# Reading an antibody interface with a PemK/MazF family toxin

The starting design is an antibody Fv modelled against a PemK/MazF family toxin from a type II toxin-antitoxin system of Alphaproteobacteria. Every structure here is predicted, and every binding outcome is inferred from those models rather than measured.

Target: MPTFKAGDIVRVPFPYTDRNTRQHRPALVVSDGAIGDNGDLLWVLMITSAENKRWAGDVSIPLHEEAGLPVASVIRPVKVATIEVLHADRLGQVTPAILENVRREIRTVLKK

Starting design: VH: QITLKESGPTLVKPTQTLTLTCTFSGFSLPISNIGVSWIRQPPGKALEWLASILRKDKKFYNPSLKSRLTVTKDTSKNQVVLTMTNMDPVDTATYYCARHDVGYLAYWGQGTLVTVSS VL: DIQMTQSPSSLSTSVGDRVTITCRASQDIKKFLAWYQQKPGKAPKLLIYDASVLQSGVASRFSGSGSGTDFTFTISSLQPEDVATYFCQQLVSKPWTFGQGTKLEIK

Backbone model:
């Protein structure tokens, strides 16, 4: 079973509306590694191109090359998904400071 | 406390090669996991980005100076080194190293003035 | 290359006043903009990143706004320690470029 951690950037099947899609999207792991009864799930936030319309709460990834992304990107904390570990491929990771900014935005959404 | 300190010669002659070292101390992350940039500021003028060395040894250079610049990390010494060849009096400036945080330049060294003259 | 143009080039105002500085990019830089403060003889200090996000440890009187090509930096109530040169930087396209700066003084 591959091992992931919070802050990892992964490529995942695009799960939201294309049930039979072969498209993949980058996403940020925000769970403390694998979760679930068998350690087979991840909580992720979707990542999208910075060319797209910016949403409130989006967190920038300006140094995209060191994160393993091909273009300038944003993390979208309101687009959370649960994915299976076996469907994730590692692309890179964000810095701890970017991860903390993301956690701050998640806490804002949860009012904690 | 995180600190960066630039060291190297303060006076060089035209055509010589400048070598500057940025030394990190008081840090919670290894230098291999941080991005570093070199920036210079001629007296009374705007800052100019020179080069960056990011995580996974990803290197980027200002295109106007690319043929003259080399940036490397020495993780065993917690140092980043900039080499700039064929120095000219127009290269007289204060040279800074800076650490990226949140993508931007959050921590800067004090800077070192390098004068290029005959 | 993306040119960053600041205005005004210098500004003199009173303690307690609201200060506004603008930065215009020659191309769309989205929100990939930082604001720095540089006091004489000192290294720059990051104040604002991603156009509007306050860096940790920076006073709340500083703020930033804008996206695309037009950006604004504001000091809500000027303090004596805010005398400095302020400049923006884009981080979307290499070479990453800086504005020429705005020199802020107190009357």
């Amino acid at each position: 079973m591959p091992t992931f951690k919070a802050g990892d950037i992964v490529r995942v099947p695009f799960p939201y509306t294309d049930r039979n899609t072969r498209q993949h999207r980058p996403a940020l792991v925000v769970s403390d590694g694998a979760i679930g009864d068998n350690g087979d799930l991840l909580w992720v936030l979707m990542i999208t191109s910075a060319e797209n319309k910016r949403w409130a709460g989006d967190v920038s990834i300006p140094l995209h090359e060191e994160a393993g992304l091909p273009v300038a990107s944003v993390i979208r904390p309101v687009k959370v998904a649960t994915i299976e570990v076996l469907h994730a491929d590692r692309l890179g990771q964000v810095t701890p400071a970017i991860l903390e900014n993301v956690r701050r935005e998640i806490r804002t959404v949860l009012k904690k | 406390q995180i600190t960066l300190k630039e060291s190297g010669p303060t006076l060089v002659k035209p055509t010589q090669t400048l070598t500057l070292t940025c030394t990190f101390s008081g840090f919670s992350l290894p230098i291999s996991n941080i991005g570093v940039s070199w920036i210079r500021q001629p007296p009374g003028k705007a800052l100019e980005w020179l080069a960056s060395i990011l995580r996974k040894d990803k290197k980027f250079y200002n295109p106007s100076l690319k043929s003259r610049l080399t940036v490397t990390k020495d993780t065993s010494k917690n140092q980043v080194v900039l080499t700039m060849t064929n120095m000219d009096p127009v290269d007289t400036a204060t040279y800074y190293c800076a650490r990226h945080d949140v993508g931007y330049l959050a921590y800067w060294g004090q800077g070192t003035l390098v004068t290029v003259s005959s | 290359d993306i040119q960053m143009t600041q205005s005004p080039s210098s500004l003199s105002t009173s303690v307690g006043d609201r200060v506004t500085i603008t930065c215009r990019a020659s191309q769309d830089i989205k929100k990939f903009l930082a604001w720095y403060q540089q006091k004489p003889g000192k290294a720059p200090k990051l104040l604002i990143y991603d156009a509007s996000v306050l860096q940790s440890g920076v006073a709340s009187r500083f703020s930033g706004s804008g996206s695309g090509t037009d950006f604004t930096f504001t000091i809500s109530s000027l303090q004596p320690e805010d005398v400095a040169t302020y400049f923006c930087q884009q981080l979307v396209s290499k070479p990453w470029t800086f504005g020429q700066g705005t020199k802020l003084e107190i009357k």

Numbering runs sequentially along each chain, without an antibody scheme. HC and LC mark the heavy and light chains; residues with neither label are the target's.

The Fv sits over a loop carrying Pro62 and Leu63. LC Phe32, LC Leu91 and HC Tyr104 gather around the proline, while HC His100 and LC Trp96 meet the leucine. Salt bridges join LC Lys30 to Glu51, LC Lys94 to Glu65 and HC Arg55 to Glu66. A target helix presents Pro96 to HC Leu29, Ala97 to HC Val102 and Asn101 to LC Tyr49. This design is our first running best.

## 1. LC position 32

The first design has leucine in place of LC Phe32, whose ring lies against Ala50, Ser60, Pro62 and Ala72. The change is expected to weaken the complex greatly.

No reliable pose emerges. Leucine is still hydrophobic, but probably cannot span this patch as a flat ring does.

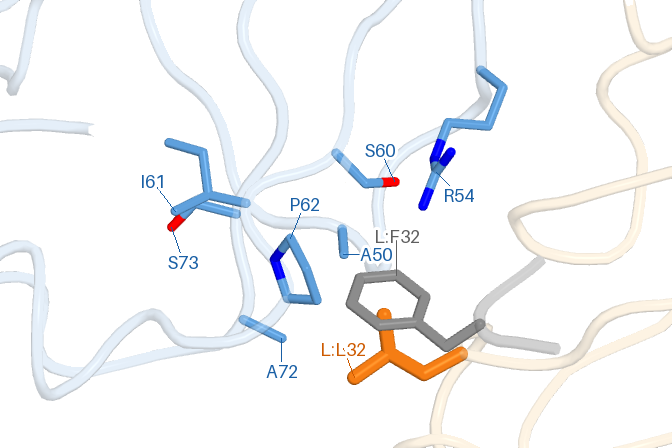
Leucine (orange) in place of LC Phe32 (gray), with target residues including Ala50, Ser60, Pro62 and Ala72 in blue. Here and below, any dashes link polar atoms that lie close in one sampled model; the text counts only contacts that most of the models share.

## 2. LC position 30

Serine goes in place of LC Lys30, which rests against Glu51 and pairs with its charge. What this does to predicted binding is improve it, and serine is carried forward.

The hydroxyl hydrogen-bonds to Arg54, and LC Phe32 picks up Ile61 and Val74. These gains apparently outweigh the lost salt bridge.

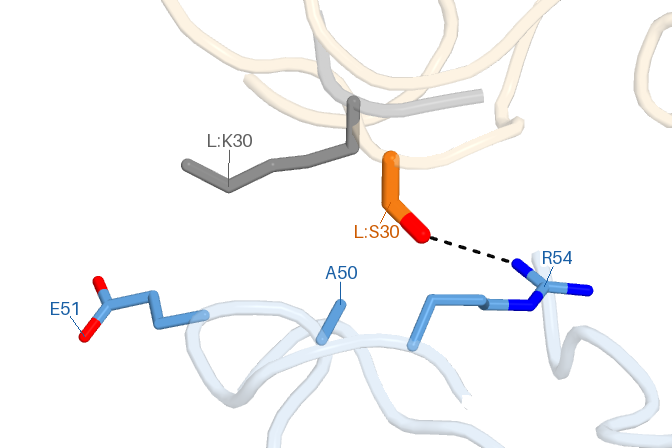
Serine in place of LC Lys30, with target Ala50, Glu51 and Arg54.

## 3. LC position 30

Here we examine glutamate in place of LC Ser30, the partner of Arg54. Modelled binding is sharply diminished, so serine stays.

The Fv cannot be placed with confidence. Although Arg54 offers a positive charge, repulsion from Glu51 may dominate.

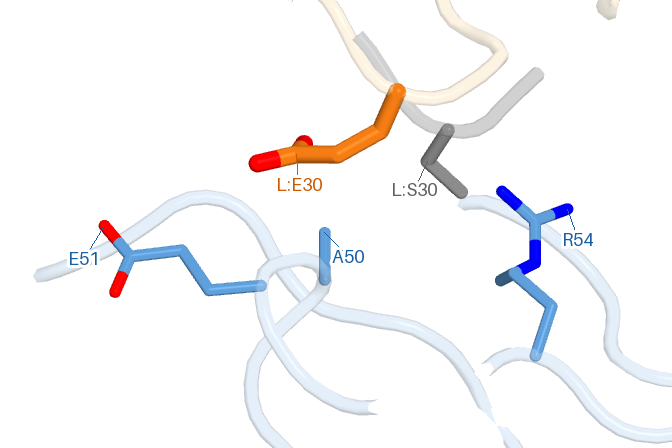
Glutamate in place of LC Ser30, with target Ala50, Glu51 and Arg54.

## 4. HC position 60

Next is tyrosine in place of HC Phe60, which leans on Glu65. The complex is expected to be much weaker, and phenylalanine is retained.

There is no dependable pose to explain why one hydroxyl costs so much. It may crowd the interface or be buried without a partner.

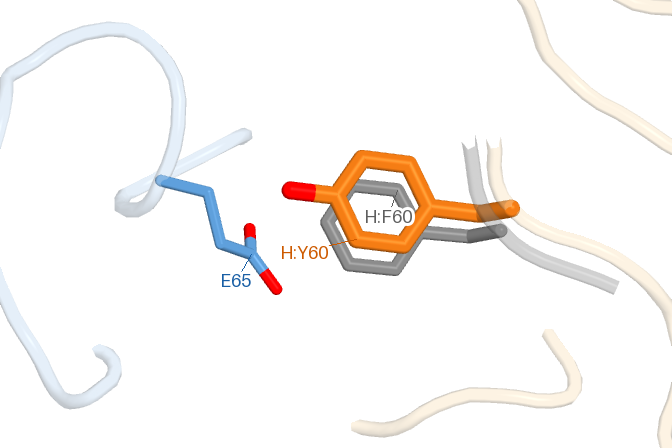
Tyrosine in place of HC Phe60, with target Glu65.

## 5. LC positions 30 and 31

This design puts leucine in place of LC Ser30 and tyrosine in place of LC Lys31. The serine hydrogen-bonds to Arg54, and the lysine lies alongside that same arginine. Relative to the running best, the pair improves predicted binding, and both changes are kept.

Leucine covers Ala50 and Glu51, and tyrosine rests against Arg54. HC Arg55 gains Thr95, while HC Lys58 leaves Glu65 and LC Phe32 gives up Ile61 and Val74. Added nonpolar packing and removal of a positive charge beside Arg54 could both help, though this design cannot separate them.

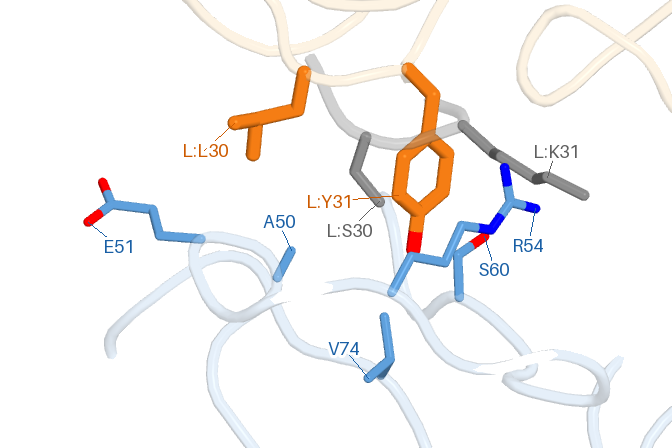
Leucine and tyrosine in place of LC Ser30 and LC Lys31, with target Ala50, Glu51 and Arg54.

## 6. LC position 31

Here the change is arginine in place of LC Tyr31, whose ring contacts Arg54. Computed binding falls steeply, so tyrosine remains.

The new side chain still reaches Arg54, but brings two positive charges together. Repulsion is the likely cost, consistent with the idea that lysine was a poor fit here too.

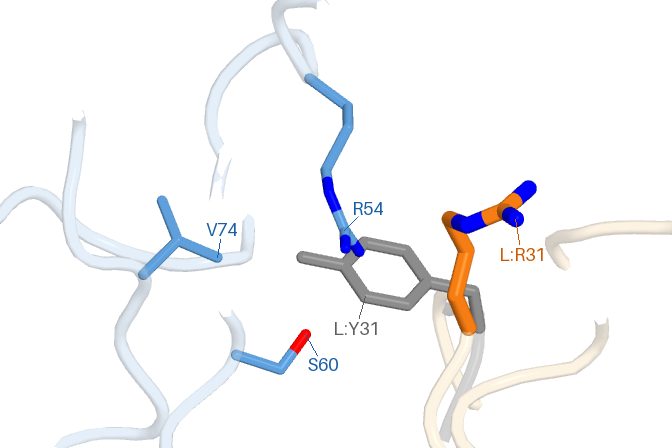
Arginine in place of LC Tyr31, with target Arg54, Ser60 and Val74.

## 7. HC position 55

Tyrosine goes in place of HC Arg55. The arginine touches Glu66 and Thr95, makes a salt bridge and a backbone hydrogen bond with Glu66, and hydrogen-bonds to the backbone of Gln93. The change is expected to weaken the complex and is not kept.

Tyrosine preserves the backbone bond and packing with Glu66, and spreads along Gln93 through Pro96. Elsewhere, LC Asp50 pairs with Arg54 and LC Phe32 loses Ser60. The broader contact seems not to repay the loss of arginine's salt bridge and its bond to Gln93.

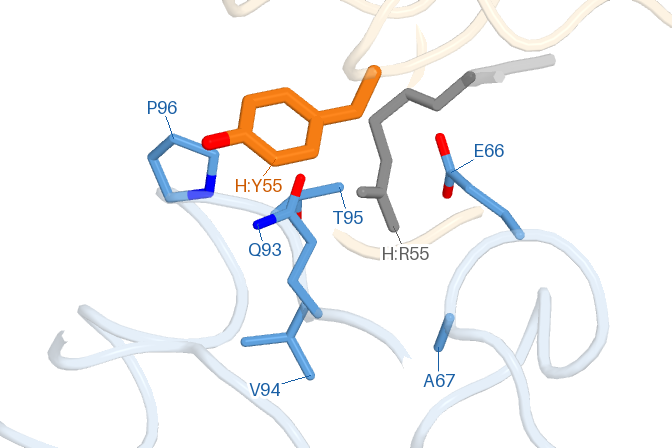
Tyrosine in place of HC Arg55, with target Glu66 and Gln93 through Pro96.

## 8. HC position 103

Now take proline in place of HC Gly103, which only grazes Pro62 and Leu63. Its effect on predicted binding is a large reduction, and glycine stays.

The model gives no trustworthy pose. Glycine may matter for the room it leaves, or for a CDR-H3 backbone shape that proline cannot adopt.

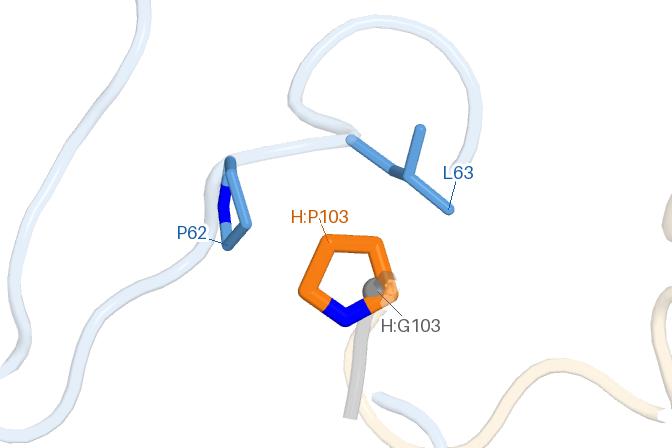
Proline in place of HC Gly103, with target Pro62 and Leu63.

## 9. HC position 100

Here we look at tyrosine in place of HC His100, which sits against Leu63. Modelled binding is greatly diminished, leaving the running best as it was.

Tyrosine still meets Leu63, and HC Lys58 regains Glu65, but HC Leu54 loses Leu63 and HC Val102 loses Ala97. The larger ring probably keeps its own contact by displacing its neighbours.

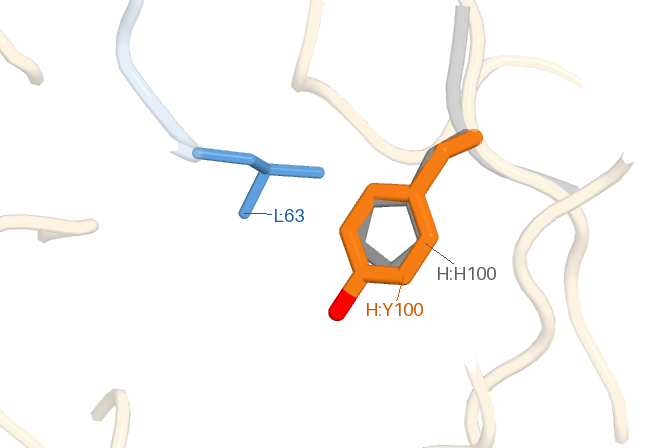
Tyrosine in place of HC His100, with target Leu63.

## 10. HC position 104

This design has tryptophan in place of HC Tyr104, one of the rings against Pro62. The complex is expected to be about as strong as before, so tyrosine stays.

Tryptophan only brushes Pro62. Close packing from this position may be dispensable, at least while an aromatic residue occupies it.

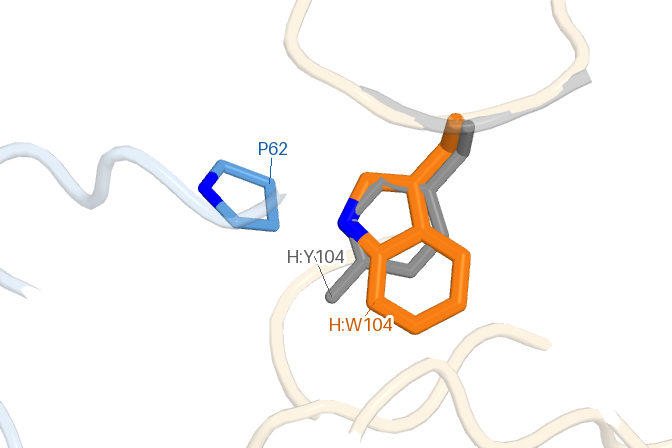
Tryptophan in place of HC Tyr104, with target Pro62.

## 11. HC position 60 and LC position 32

Leucine in place of HC Phe60 comes with tyrosine in place of LC Phe32. The first ring touches Glu65; the second covers Ala50, Ser60, Pro62 and Ala72. Relative to the running best, predicted binding is far poorer, and neither change is kept.

Leucine makes no consistent target contact, and HC Val102 loses Ala97. Tyrosine keeps the old ring's contacts and adds a hydrogen bond to the backbone of Ser73. That casts suspicion on leucine, but neither change is tested alone.

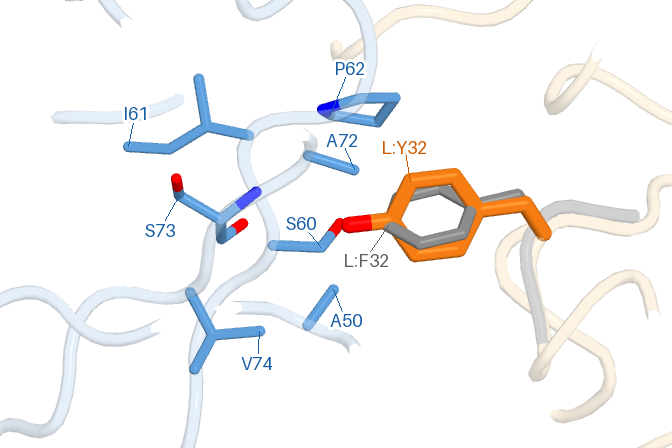
Tyrosine in place of LC Phe32, with target Ala50, Ser60, Pro62, Ala72 and Ser73.

## 12. LC position 92

Here we consider arginine in place of LC Val92, which has no persistent contact with the target. Computed binding is enhanced, and this becomes the running best.

Arginine forms a salt bridge with Glu51. LC Tyr49 recovers its starting hydrogen bond to Asn101, while LC Phe32 loses Ser60. The gain plausibly comes from reaching the carboxylate that LC Lys30 once paired with, while LC Leu30 keeps its packing.

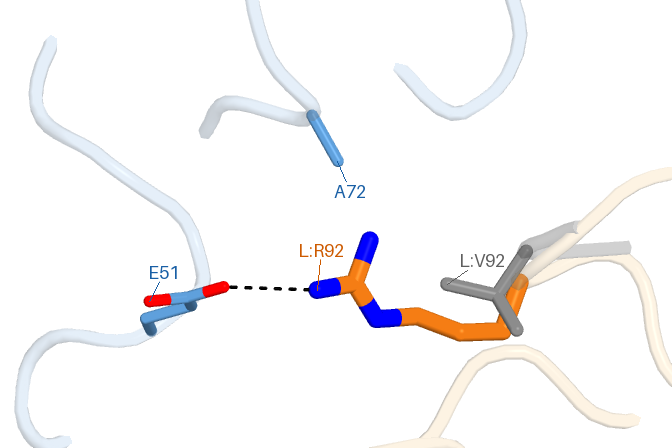
Arginine in place of LC Val92, with target Glu51 and Ala72.

## 13. HC position 102

Phenylalanine goes in place of HC Val102, which meets the helix at Ala97. This is expected to weaken the complex severely, so valine is retained.

No convincing pose remains. The space against the helix is probably too tight for a ring.

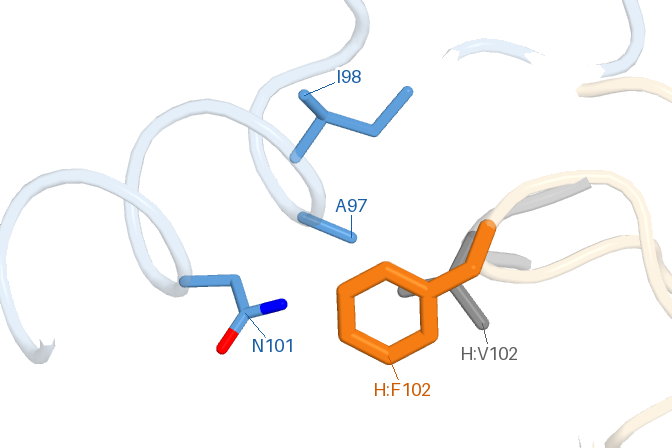
Phenylalanine in place of HC Val102, with target Ala97, Ile98 and Asn101.

## 14. HC position 104

The change is aspartate in place of HC Tyr104, which contacts Pro62. What it does to predicted binding is reduce it drastically, and tyrosine stays.

The pose is too uncertain to read. Since tryptophan is tolerated, the likely trouble is lost aromatic bulk, a charge beside the nonpolar proline, or both.

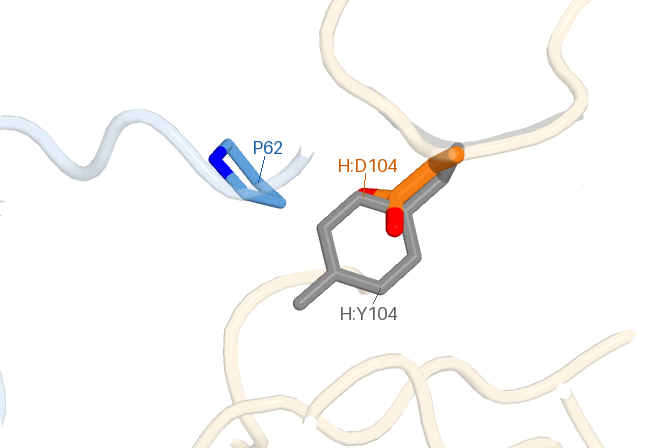
Aspartate in place of HC Tyr104, laid onto the earlier design's pose, with target Pro62.

## 15. HC position 55 and LC position 31

Here we examine asparagine in place of HC Arg55 together with glutamate in place of LC Tyr31. The arginine engages Glu66, Gln93 and Thr95; the tyrosine lies against Arg54. Modelled binding is greatly diminished, and both changes are dropped.

Without a reliable pose, contacts cannot apportion the loss. Asparagine lacks arginine's reach and charge, and any attraction between glutamate and Arg54 apparently fails to compensate for what the pair removes.

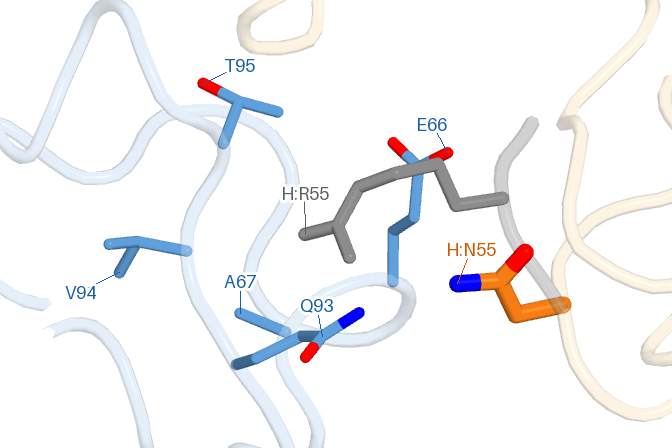
Asparagine in place of HC Arg55, with target Glu66, Gln93 and Thr95.

## The best design and what the target favors

Design 12 is the best overall, with far better predicted binding than the start and a confidently modelled interface. It carries leucine in place of LC Lys30, tyrosine in place of LC Lys31 and arginine in place of LC Val92.

Final design: VH: QITLKESGPTLVKPTQTLTLTCTFSGFSLPISNIGVSWIRQPPGKALEWLASILRKDKKFYNPSLKSRLTVTKDTSKNQVVLTMTNMDPVDTATYYCARHDVGYLAYWGQGTLVTVSS VL: DIQMTQSPSSLSTSVGDRVTITCRASQDILYFLAWYQQKPGKAPKLLIYDASVLQSGVASRFSGSGSGTDFTFTISSLQPEDVATYFCQQLRSKPWTFGQGTKLEIK

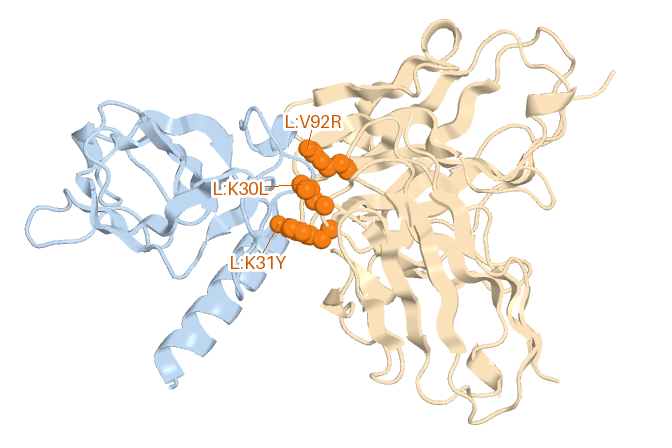
The whole final complex, with the target pale blue, the binder pale orange and side chains that differ from the start as orange spheres.

The predictions favor a close fit around Pro62, Leu63 and the neighbouring helix: phenylalanine at LC 32, histidine at HC 100, compact valine at HC 102, glycine at HC 103, and tyrosine or tryptophan at HC 104.

Around that core, they favor long positive side chains reaching the glutamates: LC Arg92 for Glu51 and HC Arg55 for Glu66. Glu65 takes a plain phenyl ring at HC 60 and pairs with LC Lys94, which is never varied. Between the opposite charges of Glu51 and Arg54, neutral packing residues fare best, with leucine at LC 30 and tyrosine at LC 31.

The models argue against a negative charge at LC 30 or HC 104, a positive charge at LC 31, proline at HC 103, extra bulk at HC 100 or HC 102, a hydroxyl on the ring at HC 60, and loss of the ring at LC 32.